Substitutions in a minibinder against an Mth938-like domain-containing protein

The target was an Mth938-like domain-containing protein from Rhodobacterales.

Target sequence: MRLTEIDFGAAQPVEGYGPGFFRIGGQAHDAPLLVVPGQVRTWGGYEDAEALLELVGQVDVVFIGTGGAVAHIPAGLRTRLEEAGLGVEIMDSPAACRTYNVLLSEQRRVALAVLPVG

Starting binder sequence: REAELESVDFEALKEVARENDGEEIPLEDDIGQAILDAIGIEIPEGAEVYAYYFLSDDEPNVLIIFVVEQDGEVVKNPRIRAN

Backbone model:
């Protein structure tokens, strides 16, 4: 098989998770978490639509992780983001992390907003 | 950096990724070690190494993230794509 070492630059993939946190760069970060190009920061969850709207023009898609199981997000939130031109993909938080990491490794313009798994 | 690794079956690697989907795995398996050796990443003596395996859904690739800790600090964090 072919092996390629990936340089993520300033972007940081998700390495794992546990109760209330996600591991990135060997460090645990408190959830809910927003991972954007060059920055990892606390996210205010679904009420914090403004943090997601700031991604317009910086990324093409935000992956929203709904926690330990797939769930609906507020319909108004999805509509606001999509009308602003931001793609929105919704899945449970482990799947969101996996998909985000893979697309990030392919140098896609993506962000991740995840609720805690536990 | 790139390498070929023929001693590990890619289907076996995909199974590891499928079974462990983003979970922390101490580097005690031969697959993770073979990957590090093939790509030429040296592990400091006495370091703890963890691996995280992610299988893509569209085009089967495996992303492997290694975290190398020494004295409680991350000293290397290699990220490898296999296909």
């Amino acid at each position: 098989m072919r092996l390629t070492e990936i340089d993520f630059g300033a972007a940081q993939p998700v390495e794992g998770y546990g109760p209330g946190f996600f591991r990135i760069g060997g460090q645990a970060h408190d959830a809910p978490l927003l991972v954007v190009p060059g920055q990892v920061r606390t996210w205010g969850g679904y009420e914090d639509a403004e943090a997601l709207l700031e991604l317009v023009g910086q990324v093409d898609v935000v992956f929203i992780g709904t926690g330990g199981a797939v769930a609906h997000i507020p319909a108004g939130l999805r509509t606001r983001l999509e009308e602003a031109g931001l793609g929105v993909e919704i899945m449970d938080s482990p799947a969101a992390c996996r998909t985000y990491n893979v697309l990030l490794s392919e140098q896609r313009r993506v962000a991740l907003a995840v609720l805690p798994v536990g | 950096r790139e390498a070929e690794l023929e001693s590990v079956d890619f289907e076996a690697l995909k199974e590891v990724a499928r079974e462990n989907d983003g979970e922390e795995i101490p580097l005690e398996d031969d697959i993770g070690q073979a990957i590090l050796d093939a790509i030429g990443i040296e592990i400091p003596e006495g370091a703890e190494v963890y691996a995280y395996y992610f299988l893509s859904d569209d085009e089967p690739n495996v992303l492997i993230i290694f975290v190398v800790e020494q004295d409680g600090e991350v000293v290397k964090n290699p990220r490898i794509r296999a296909n």

All structures and outcomes described here were computed predictions, and none was confirmed by experiment.

Step 1. The first substitution was methionine in place of binder Ile39, which lay in the second helix against target Leu3. No change in binding was predicted, and the starting design remained the incumbent. Methionine also reached target Glu5, apparently to little effect.

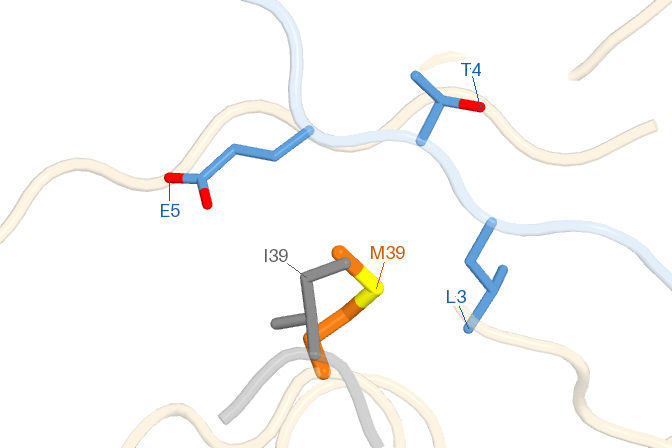
Methionine (orange) in place of binder Ile39 (gray), with target Leu3, Thr4 and Glu5 in blue. These views use one predicted model apiece and draw its polar contacts as dashes; the description keeps to bonds found in a majority of the models.

Step 2. Glutamine went in place of Asn83, the binder's last residue, whose backbone hydrogen-bonded to that of target Arg2. It was expected to make no difference and was dropped. The bond persisted, probably indifferent to side-chain length.

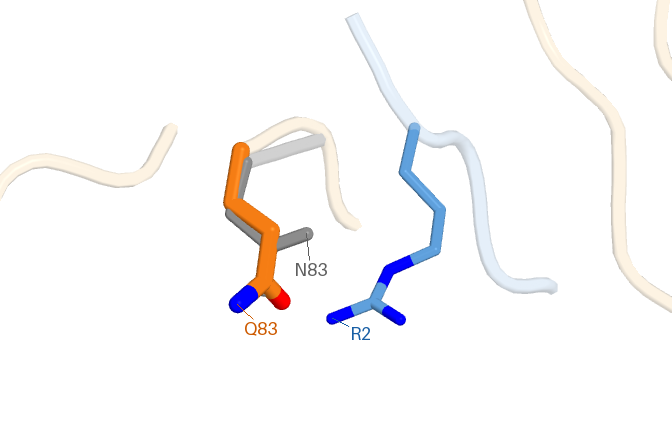
Glutamine in place of binder Asn83, beside target Arg2.

Step 3. The binder's fifth strand received lysine in place of Arg81, which paired backbones with target Thr4, touched Ile6 and hydrogen-bonded to the Ser105 backbone. Predicted stability held level, so arginine stayed. Lysine lost only the Ser105 bond, while salt bridges appeared elsewhere and may have compensated.

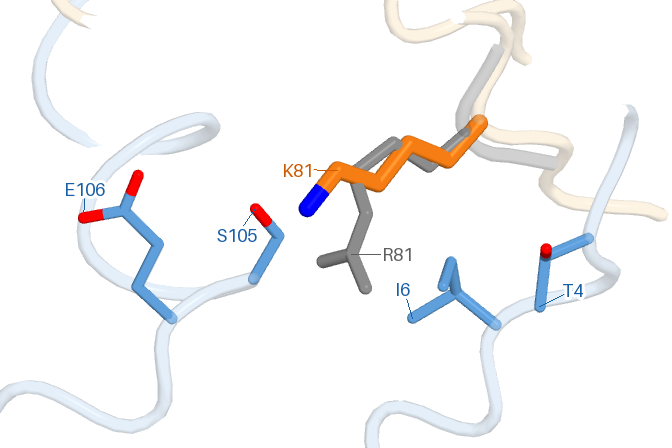
Lysine in place of binder Arg81, with target Thr4, Ile6 and Ser105.

Step 4. Arginine was tried in place of binder Ile65, a third-strand residue resting on target Pro13 and Glu15. This was predicted to destabilize the complex and was rejected. The variant could not be placed reliably, leaving its contacts unknown, but a long, charged side chain plausibly suited this packing site poorly.

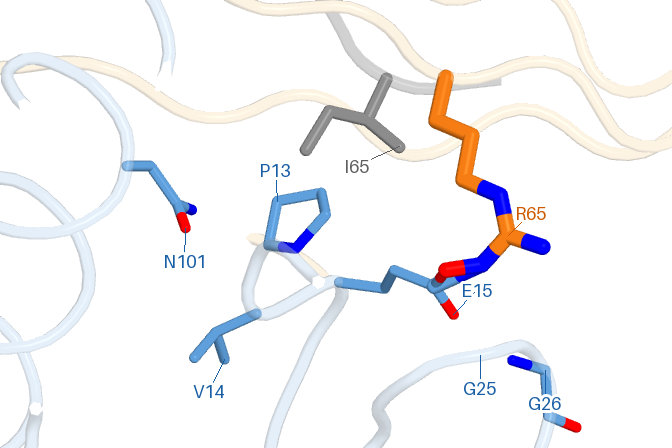
Arginine in place of binder Ile65, near target Pro13, Val14 and Glu15.

Step 5. A binder loop took tyrosine in place of Glu24, the salt-bridge partner of target Arg23. The expected effect was neutral, and the incumbent stood. Tyrosine found no lasting contact, though new salt bridges elsewhere, to target Arg98 and Glu15, may have offset the loss.

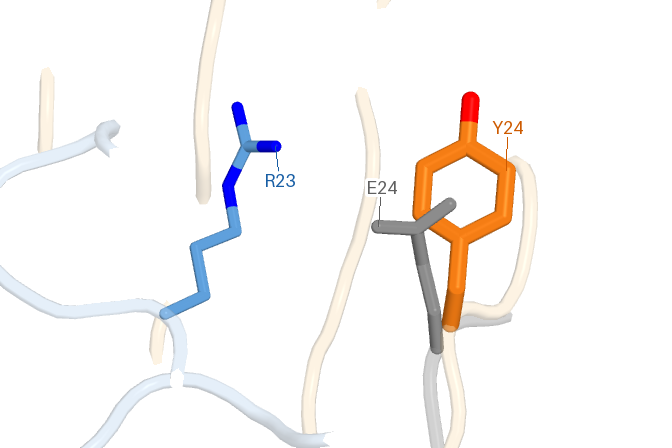
Tyrosine in place of binder Glu24, with target Arg23.

Step 6. Aspartate was put in place of binder Asn83, the backbone partner of target Arg2. It was expected neither to help nor to hurt, and was set aside. Aspartate added a salt bridge to Arg2, perhaps worth little at a chain end where water could compete.

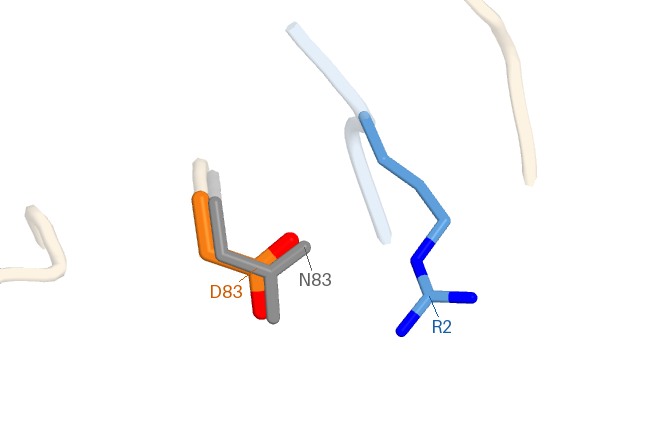
Aspartate in place of binder Asn83, beside target Arg2.

Step 7. Next came leucine in place of binder Val8, a loop residue touching target Met1. With predicted binding unchanged, valine stayed. Leucine met the same methionine, suggesting that the smaller hydrophobic group sufficed.

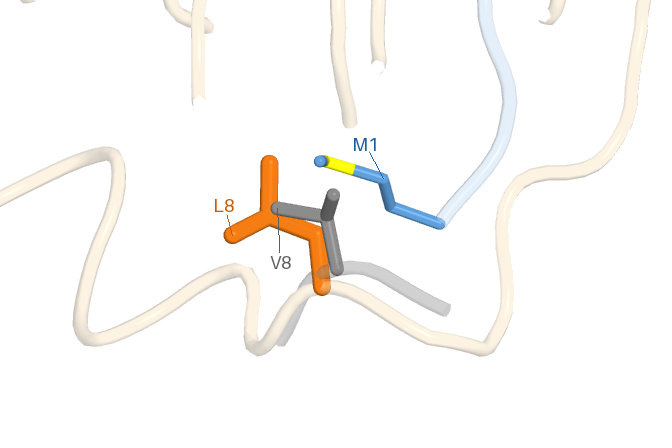
Leucine in place of binder Val8, next to target Met1.

Step 8. In the binder's first helix, isoleucine went in place of Val16, which had no persistent target contact. The complex was predicted to be about as stable, and the incumbent remained. Isoleucine likewise stayed off the interface, and polar contacts gained elsewhere brought no evident benefit.

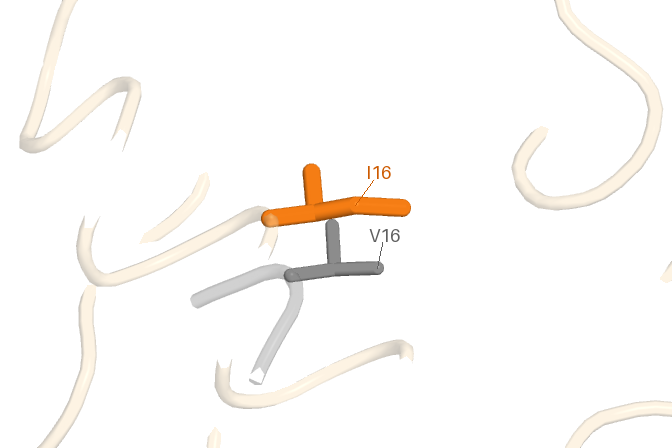
Isoleucine in place of binder Val16, with no target residue near enough to draw.

Step 9. Methionine was tested in place of binder Arg1, which held target Glu5 by a backbone hydrogen bond and a salt bridge. No effect was predicted, and arginine was retained. Methionine kept the backbone bond and lay against Glu5, seemingly an even trade of charge pairing for packing.

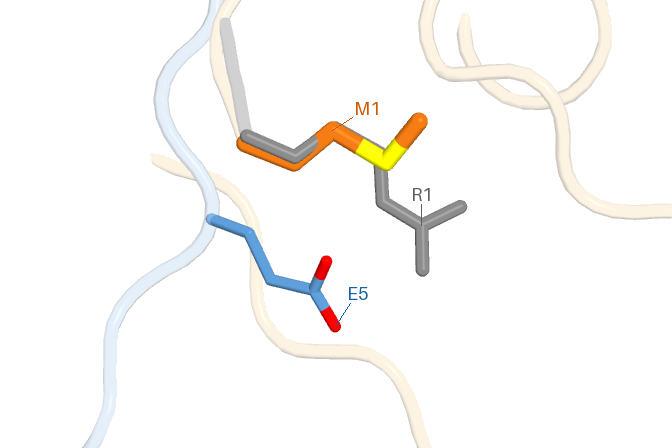
Methionine in place of binder Arg1, beside target Glu5, with the old binder laid onto the new pose.

Step 10. The binder's second strand received tryptophan in place of Phe54, which leaned on target Arg98. This was predicted to stabilize the complex greatly, and the variant became the incumbent. Tryptophan contacted target Glu15, Gly16, Tyr17, Pro94, Cys97 and Arg98 and hydrogen-bonded to the Glu15 backbone, while binder Gly22 paired with target Tyr17. The larger ring probably filled the space between the target's strand and helix, and its NH offered a donor that phenylalanine lacked.

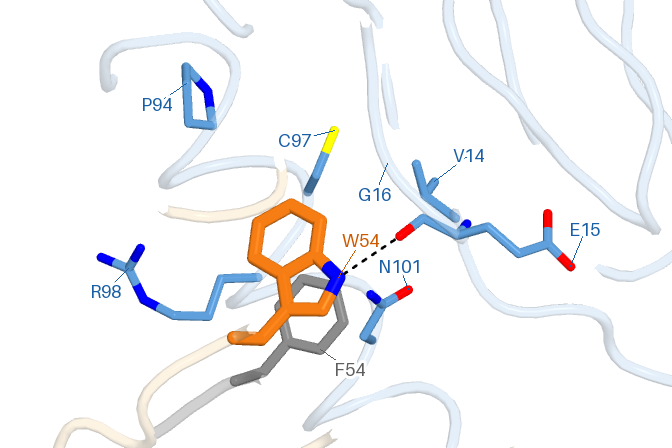
Tryptophan in place of binder Phe54, among target Glu15, Gly16, Pro94, Cys97 and Arg98.

Step 11. Lysine was again put in place of binder Arg81, which now engaged only target Thr4 and Ile6. The prediction was essentially unchanged, so arginine stayed. Lysine preserved both the backbone bond and the packing, neither of which appeared to need a guanidinium group.

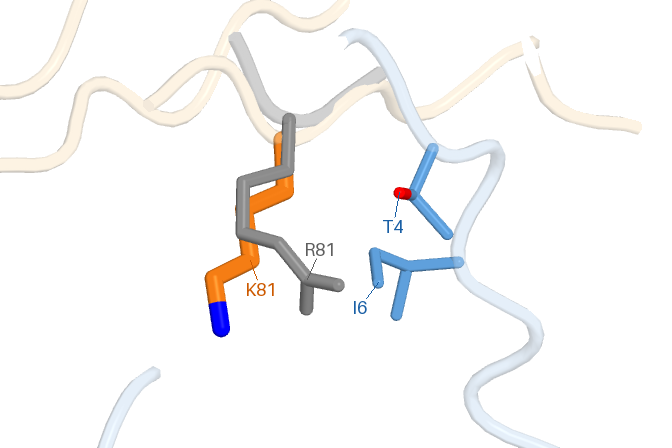
Lysine in place of binder Arg81, with target Thr4 and Ile6.

Step 12. Glutamate went in place of binder Asp21, a loop residue with a salt bridge to target Arg98 and a backbone hydrogen bond to Tyr17. The substitution was expected to help greatly and was carried forward. Glutamate kept the bridge and also packed against Arg98. Some loop contacts with target Tyr17 disappeared, and binder Trp54 exchanged target Pro94 for packing and a hydrogen bond with Val14. The extra methylene may have preserved the charge pair while letting the tryptophan settle better.

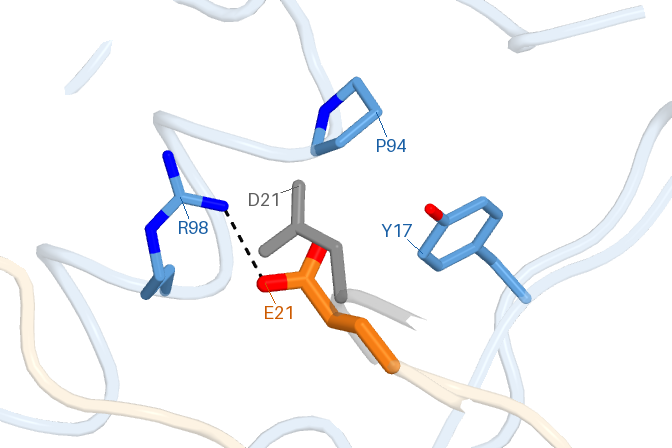
Glutamate in place of binder Asp21, with target Tyr17, Pro94 and Arg98.

Step 13. The binder's third strand took phenylalanine in place of Leu63, which touched target Phe8. Strong destabilization was predicted, and leucine stayed. The ring made no consistent target contact, and binder Trp54 lost its hold on target Val14 and Tyr17. The bulkier, stiffer side chain probably fitted badly and disturbed the tryptophan's seating.

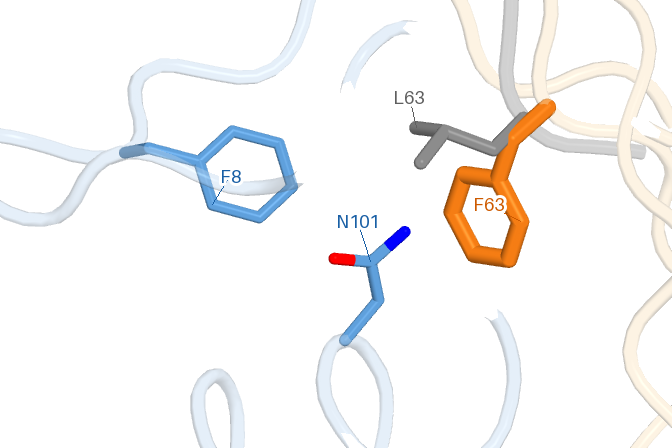
Phenylalanine in place of binder Leu63, near target Phe8 and Asn101.

Step 14. Alanine was tried in place of binder Arg79, a fifth-strand residue that paired backbones with target Ile6 and lay against Phe8 and Pro13. It was expected to help and joined the incumbent. Alanine retained the Ile6 and Phe8 contacts, and binder Asn77 gained a hydrogen bond to target Glu15. A small side chain may have let the strand sit comfortably without the cost of ordering a flexible arginine.

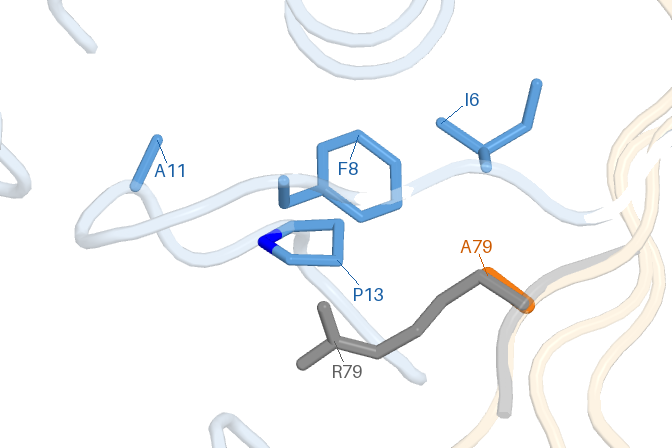
Alanine in place of binder Arg79, with target Ile6, Phe8 and Pro13.

Step 15. On the binder's first strand, aspartate went in place of Glu4, which packed and formed a salt bridge with target Arg2. Predicted stability was much the same, and glutamate remained. Aspartate only grazed target Met1 and Arg2, implying that the bridge contributed little.

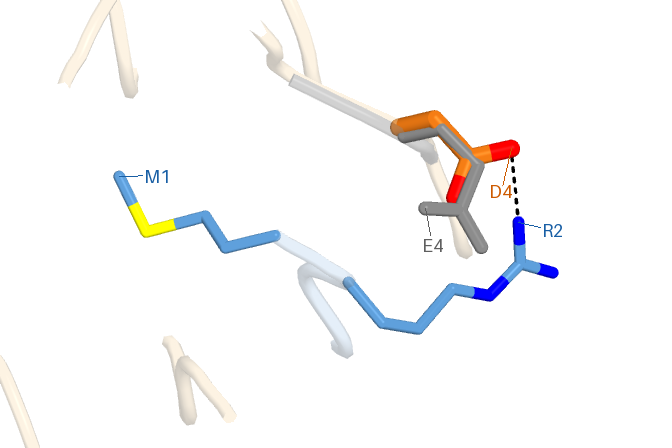
Aspartate in place of binder Glu4, beside target Met1 and Arg2.

Step 16. Arginine was put in place of binder Tyr52, a second-strand residue that covered target Glu15, Gly16 and Arg23 and hydrogen-bonded to the last. This was expected to hurt severely and was discarded. Arginine kept only Gly16, while binder Gly22 lost its bond to target Tyr17 and binder Trp54 parted from target Val14. Removing the flat ring and bringing positive charge near target Arg23 were both likely causes.

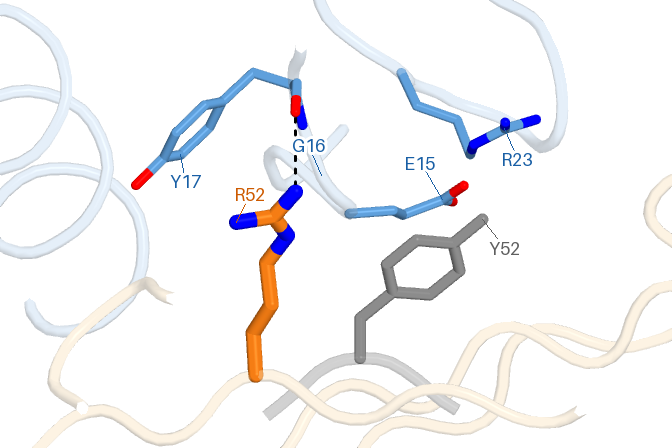
Arginine in place of binder Tyr52, with target Glu15, Gly16, Tyr17 and Arg23.

Step 17. Tyrosine was tested in place of binder Glu4, the packing and salt-bridge partner of target Arg2. Neither gain nor loss was predicted, leaving the incumbent intact. The ring rested on Arg2, and binder Glu2 took over the bridge, possibly making the original acid redundant.

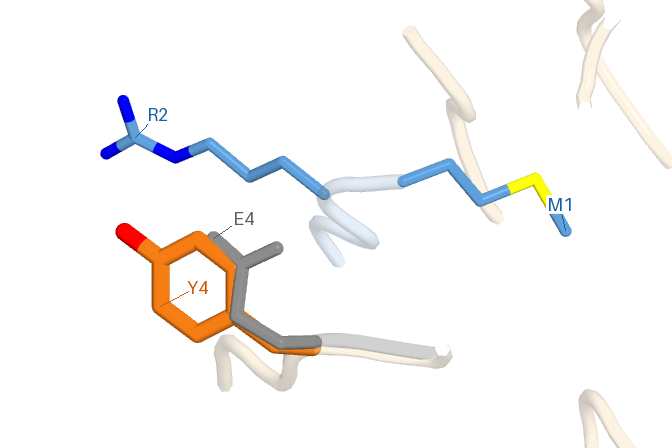
Tyrosine in place of binder Glu4, beside target Met1 and Arg2.

Step 18. Proline went in place of binder Ala79, which bonded to the backbone of target Ile6 and touched Phe8. It was predicted to destabilize the complex sharply and was rejected. Those contacts survived, but the binder shifted, losing the bridge from its Glu21 to target Arg98 and the bond from its Gly22 to target Tyr17. Proline's constrained backbone probably distorted the strand, with effects across the interface.

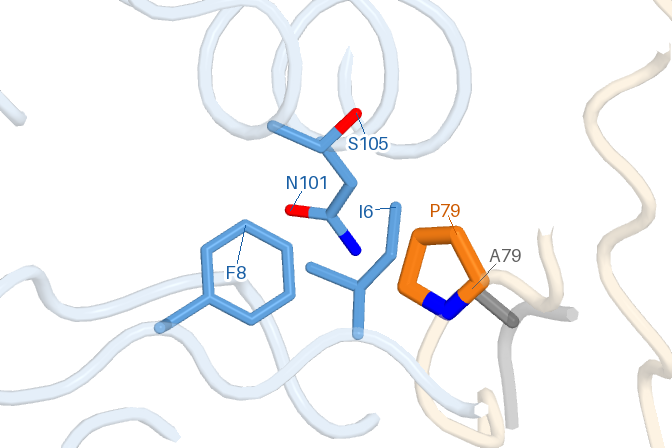
Proline in place of binder Ala79, near target Ile6 and Phe8, with the old binder laid onto the new pose.

Step 19. Tyrosine was tried in place of binder Ala79, again at its contact with target Ile6 and Phe8. The substitution was expected to hurt, so alanine stayed. Tyrosine kept both contacts and added target Pro13, but binder Val67 left target Glu15 and Gly26, and binder Asn77 lost its bond to Glu15. As with arginine, bulk here may have held neighboring residues away from the target.

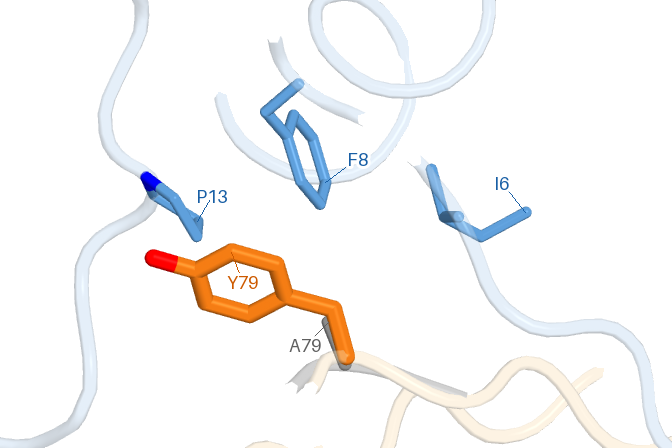
Tyrosine in place of binder Ala79, with target Ile6, Phe8 and Pro13.

The best design combined tryptophan in place of Phe54, glutamate in place of Asp21 and alanine in place of Arg79. Its complex was modelled with confidence and predicted to be far more stable than the starting one.

Final binder sequence: REAELESVDFEALKEVARENEGEEIPLEDDIGQAILDAIGIEIPEGAEVYAYYWLSDDEPNVLIIFVVEQDGEVVKNPAIRAN

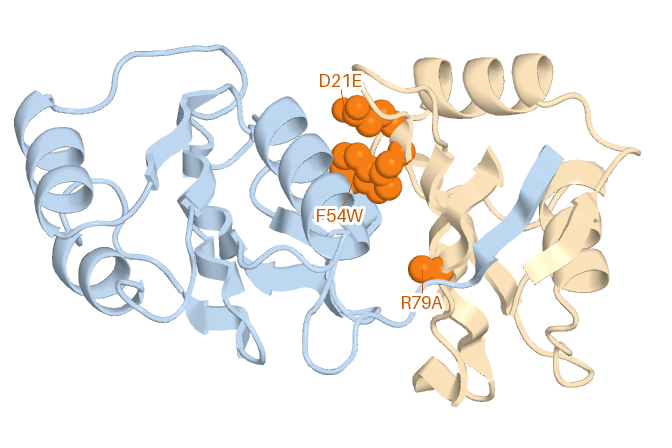
The final complex, with the target pale blue, the binder pale orange and the side chains that differ from the start as orange spheres.

The predictions favored a binder that paired backbones with the target's N-terminal segment through positions 1, 3, 5, 79, 81 and 83, and covered target Met1 and Leu3 with hydrophobic side chains. The largest gains lay around target Val14 to Tyr17 and Arg98. There the preferred binder had a large, hydrogen-bonding ring at position 54 and an acid with glutamate's reach at 21. It also kept an aromatic tyrosine at 52, aliphatic residues at 63 and 65, and a small, strand-compatible alanine at 79.

The predictions argued against arginine at binder positions 52 or 65, phenylalanine at 63, and proline or a bulky residue at 79. Adding or removing salt bridges to target Arg2, or giving up the one to target Glu5, made little difference to expected binding.